# Reading a nanobody interface on an ArsR-type protein

The nanobody covers a largely helical surface, with adjoining loop and strand residues, on an HTH arsR-type domain-containing protein from the Terrabacteria group. All structures and effects here come from prediction of the complex and scoring of its interface, not from measurement.

Target sequence: MPHDHLRVLAHPLRLRILSLLTGTAMSAAEAARELGETQANTSYHIRRLHDAGLLQVAEEIQIRGGRAKRYRHHPDSGRRLTSRKPGEEQLLTKAIATELLRRAAERARDRPASLTDAELWVAPELWARTLKQATTLSEELHAAAQPPRTPGTIRVSASVALFELTAEDRR

Starting nanobody: QLQLVESGGGLVQAGGSMRLSCAASGSISTFAMGWHRQAPGKQRELVAAISSYGTDYDDSVKGRFTISRDNTKNTVYLQMNSLKVEDTAVYYCARYGRYIIGYPYWGQGTQVTVSS

Backbone model:
């Protein structure tokens, strides 16, 4: 049973697939159309995510010529997000940055936004509170996600990457 | 705001048993929960987790430790049997995030010391 799969997440398209499948269940064909990707490539990445336990089969639908599975982001996938290997967290961070850049090109003008960047020295208790607040914010967004273009919703971008740096005084 | 408070740690002789408890200040019923431990000079490591995937154990504790939960009491337990000196560590309760988001909420930890 896999129990840390950061490497599986360290791919921009797989992050897009997980985001898409958080608010709705889709087949590989449906997801490919929504993402503007080939069905073959999308199916490959869905298989990788499903084998890692990050997607679950939510339903089966009737199509021409048979049945297709619809996948959804597994709600306990956060349990799978534990690194056991050096460097996997850096790869995931790189994939998140790549997706942020892609979405930044689509930022709506004249709409409220919150952007910040910082490298700071803070008290450990403040840091622990900060991490809890970010986790709560992220859980609320994911839990409230709906299918694309649901009336009354807006499409938003959210990336949160908070981590402690090594205590550094090497030279 | 969720708080996790571990209890039940202490000193125990090798071969003995001990039960850890983690009381949550709010509902944990929809969240995966776990126990991690950190010995001096070592990285924090997973001990056991309980989720909709089932239960999962590190190989070093399999067959000796049992994770369980009581959602009506918002409490997670770790029953530790056949304790070894190598089990000496600070044990932390964790609530994992839903979906692949954030790091877990951690408790303050409880010390377990196994003497030979």

Numbering is sequential along each chain and follows no antibody scheme. Substitutions are always in the binder, and each variant is compared with the parent, the best design so far.

## CDR3 and the target's helices

Q: Binder I100 rests against target L9 and S77, with a backbone hydrogen bond to S77. What does I100P do?

A: It is predicted to impair binding severely, and no reliable complex emerges. Proline probably restricts the backbone in a way this loop cannot accommodate.

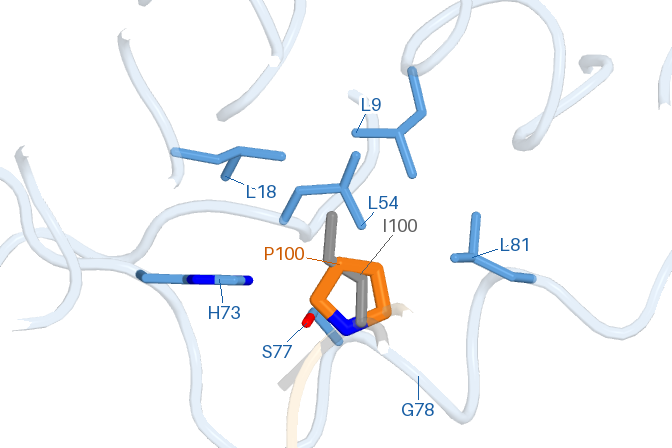
I100P near target L9, S77 and L81, with the old side chain gray, the new one orange and target residues blue. Throughout, dashed lines are the polar contacts of just the one model drawn; some don't hold up in repeat predictions, and the text doesn't count them.

Q: Binder R98 touches target P75, and its backbone bonds to E139. Binder Y105 meets target K132 and hydrogen-bonds to T136. How does R98M with Y105Q fare?

A: The pair comes out far behind in the prediction. With no dependable pose and two simultaneous changes, the cause stays open.

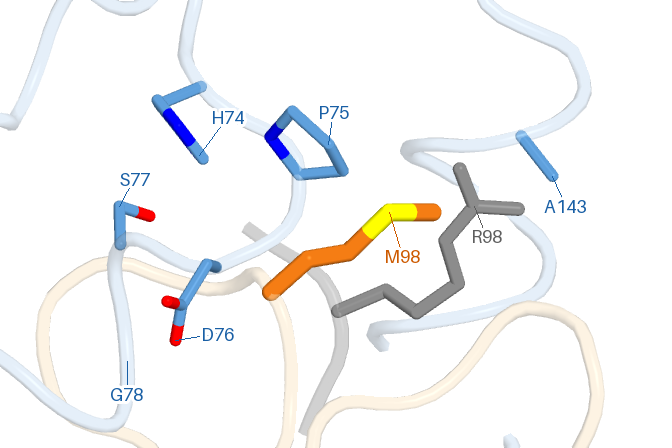
R98M near target H74, P75 and D76.

Q: I100T puts a small polar side chain at the position facing target L9 and S77. What follows?

A: Predicted affinity is about the same, and the starting design remains the parent. T100 gives up those contacts and touches target S138, which may compensate. Losing the S77 bond therefore seems insufficient to explain the proline result.

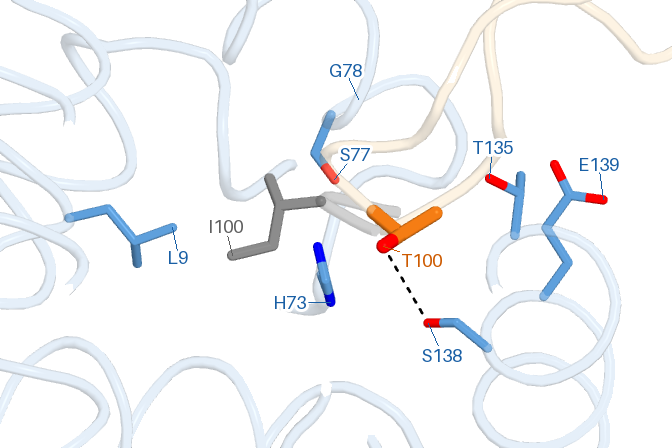
I100T with target L9, S77 and S138.

Q: Binder I101 lies against target S138 and E139. What is the effect of I101T?

A: Predicted affinity increases, and this variant becomes the parent. T101 keeps both contacts, adds target T135 and hydrogen-bonds to S138, as does the backbone of binder I100. Threonine is branched like isoleucine, but its hydroxyl likely suits this polar helix face better.

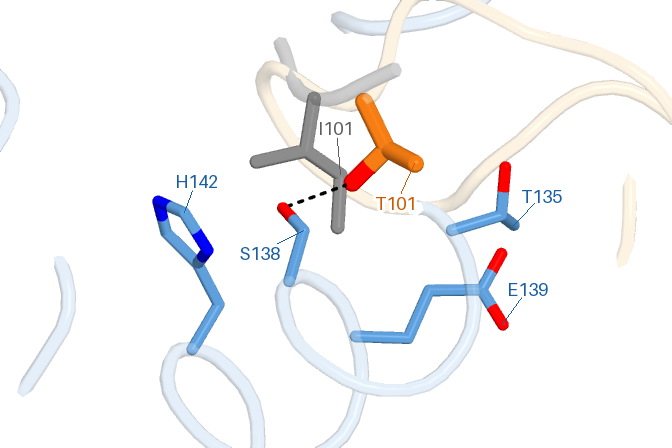
I101T beside target T135, S138 and E139.

## CDR1 beside target D76 and R79

Q: Binder A32 only grazes target D76 and R79. How does A32Y compare?

A: It is predicted to bind more weakly. The tyrosine reaches both residues, but binder S52 loses its hydrogen bonds to target D76, and binder Y53 loses its bond to the target G53 backbone. The ring may crowd CDR2.

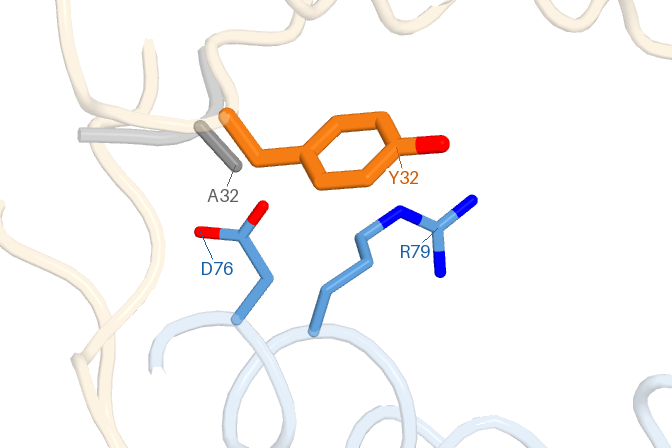
A32Y facing target D76 and R79.

## Contacts through CDR3 and CDR2

Q: In the current parent, I100 sits among target L9, L18, H73 and L81, with backbone bonds to S77 and S138. What does I100L change?

A: It is predicted to improve binding and is carried forward. L100 retains target L9, L18, H73 and the S77 bond. It gains no partners, so contacts alone do not explain the result, though leucine's shape may fit this mostly hydrophobic pocket better.

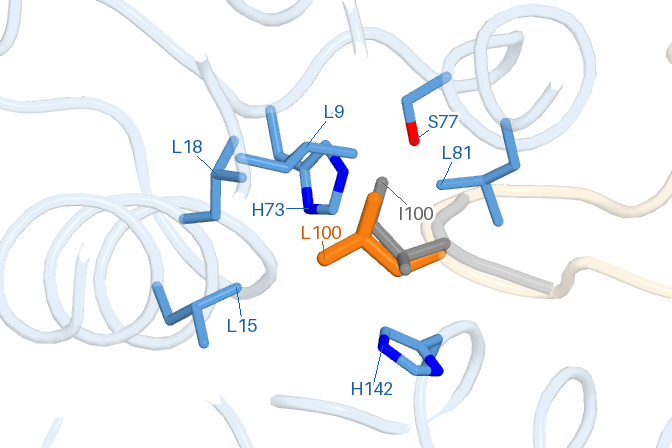
I100L among target L9, L18, H73 and L81.

Q: Binder S52 hydrogen-bonds to target H74 and D76. Binder R98 bonds to the target P75 backbone and, through its own backbone, to E139. What happens with S52P and R98Q together?

A: The variant comes out ahead in the prediction and becomes the parent. P52 has no stable target contact, while Q98 keeps the E139 bond. Binder S51 now bonds to target D76, binder Y53 trades target G53 and R80 for P75, and binder Q1 meets target K132. A rearranged CDR2 may help, but neither substitution can be credited alone.

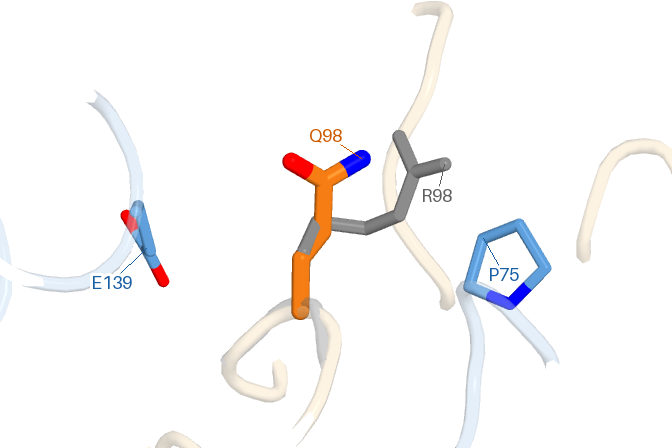
R98Q with target P75 and E139.

Q: Binder T101 touches target T135, S138 and E139, hydrogen-bonding to S138, while binder P104 has no lasting target contact. How does T101H with P104A fare?

A: Predicted affinity decreases sharply. H101 bonds to target T135 but loses the S138 bond and the E139 contact, and A104 only brushes target T82. Histidine may be too bulky, or removing proline may loosen the loop.

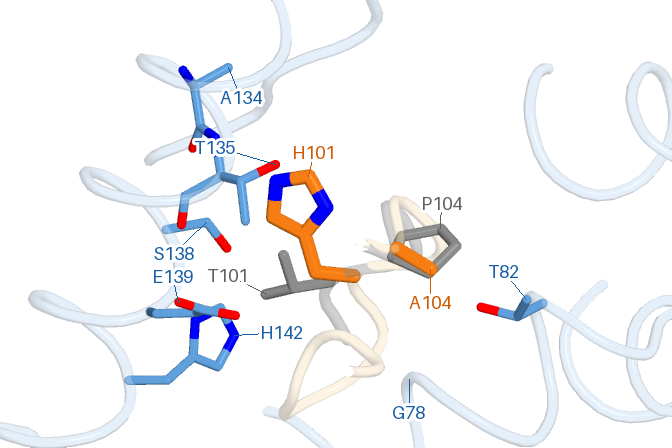
T101H and P104A with target T82, T135, S138 and E139.

Q: Binder G97 lightly contacts target P75, G78, R79 and E139, and the binder Q98 backbone bonds to that same glutamate. What do G97Y and Q98H do together?

A: They are predicted to impair binding greatly, leaving no trustworthy pose. There may be no room for a ring at position 97, although the histidine could also contribute.

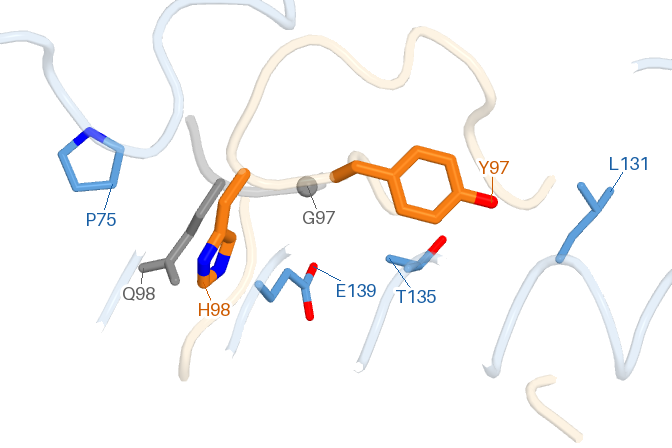
G97Y and Q98H near target P75, T135 and E139.

## Polar and charged contacts

Q: Binder S51 hydrogen-bonds to target D76. What is the effect of S51A?

A: The variant is predicted to bind much more weakly. Alanine barely reaches D76, and binder Y53 and D56 lose their packing against target P75 and R79, respectively. Despite some new CDR3 contacts, the result suggests that the hydroxyl helps position CDR2.

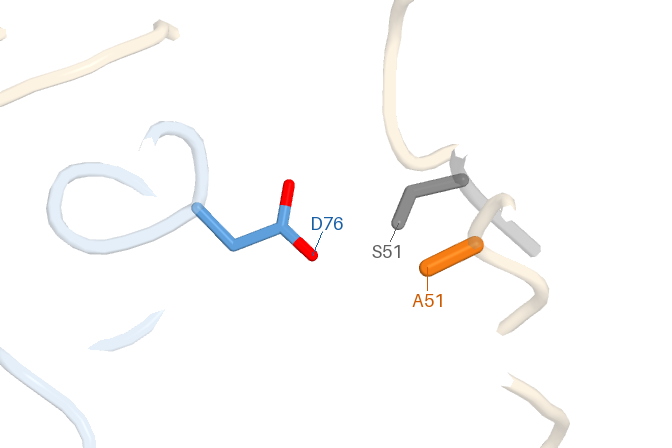
S51A beside target D76.

Q: Binder D56 lies against target R79 and forms a salt bridge with it. How does D56E compare?

A: Predicted binding is essentially unchanged, so the parent keeps D56. Glutamate preserves the salt bridge, suggesting that charge matters more than length here.

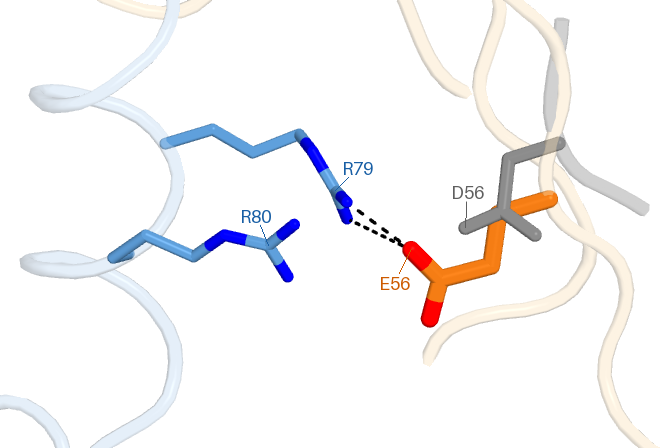
D56E with target R79 and R80.

Q: Binder R95 forms a salt bridge with target E139. What follows from R95Q?

A: Predicted affinity decreases steeply, and the nanobody cannot be placed with confidence. Neutral glutamine cannot replace the charge pair, which probably anchors CDR3.

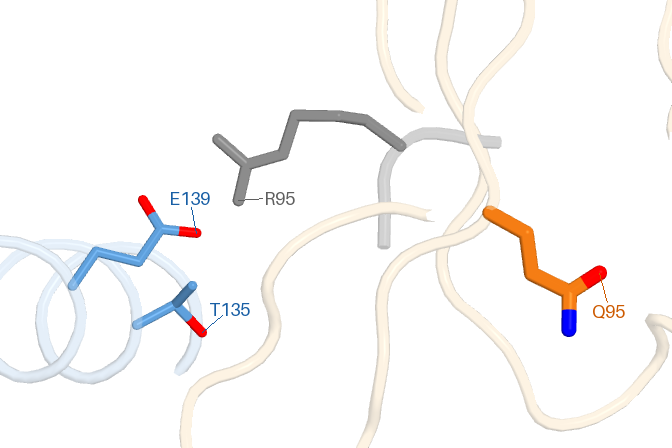
R95Q near target T135 and E139.

Q: Binder G102 makes only glancing contact with target G78 and L81. What does G102R do?

A: It comes out behind in the prediction. Arginine rests on target L81, bonds to its backbone and forms a salt bridge with E89, but binder Y103 loses its packing against target K132 and T135. The new contacts apparently do not repay the disturbance to the loop.

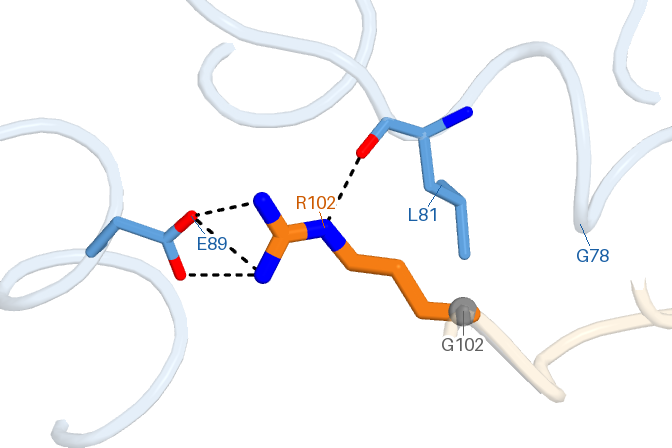
G102R with target G78, L81 and E89.

## CDR2 along target H74 to R79

Q: Binder S51 bonds to target D76, and binder Y53 covers target H74 and P75. How does S51R with Y53D fare?

A: Much weaker binding is predicted. R51 touches target D76 but brings its positive charge close to R79, while D53 scarcely reaches target H74. Repulsion and lost aromatic packing may both contribute.

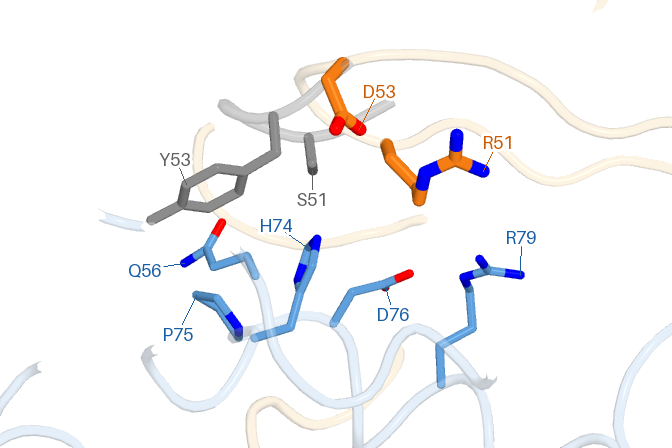
S51R and Y53D near target H74, P75, D76 and R79.

Q: Y53L replaces the ring on target H74 and P75, and D56I replaces the partner of target R79. What is their joint effect?

A: The prediction puts this variant far behind the parent. L53 keeps only target H74, and I56 hardly touches target R79. The missing salt bridge is a plausible cause, but it cannot be separated from the change at position 53.

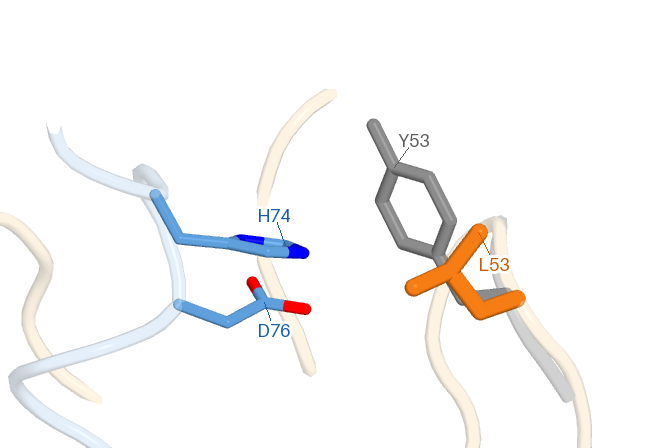
Y53L near target H74 and D76, with the old binder laid onto the new pose.

## What the target wants from a binder

The best design carries S52P, R98Q, I100L and I101T. It is predicted to bind far more tightly than the starting nanobody, with a confidently modelled interface.

Final nanobody: QLQLVESGGGLVQAGGSMRLSCAASGSISTFAMGWHRQAPGKQRELVAAISPYGTDYDDSVKGRFTISRDNTKNTVYLQMNSLKVEDTAVYYCARYGQYLTGYPYWGQGTQVTVSS

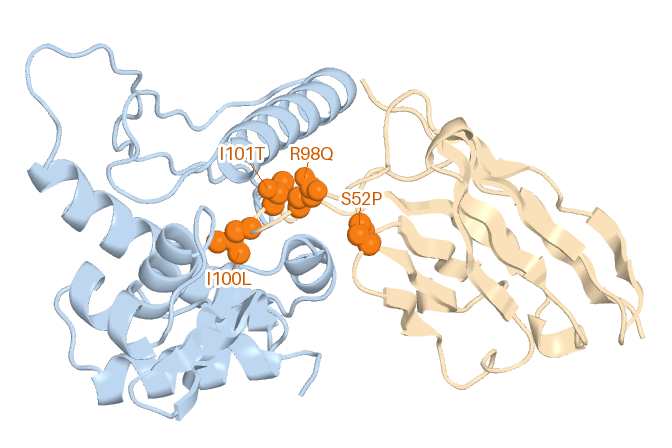
The whole final complex, with the target pale blue, the binder pale orange and side chains that differ from the start as orange spheres.

In CDR3, the predictions favor arginine at 95 opposite target E139, leucine at 100 in the pocket around target L9 and L18, and threonine at 101 to hydrogen-bond with target S138. Binder Y99 also lies against target T22, H73 to P75 and H142, although no variant tests it.

In CDR2, they favor a small hydroxyl side chain at 51 for target D76 and either acidic residue at 56 for target R79. Binder P52 and Q98 are supported only as a pair, and the case for keeping binder Y53 aromatic rests on double substitutions.

The predictions disfavor proline at 100, loss of the charge at 95 or the hydroxyl at 51, and bulky replacements at 32, 102 and possibly 97. Added contacts can come at the expense of those that neighboring residues already make.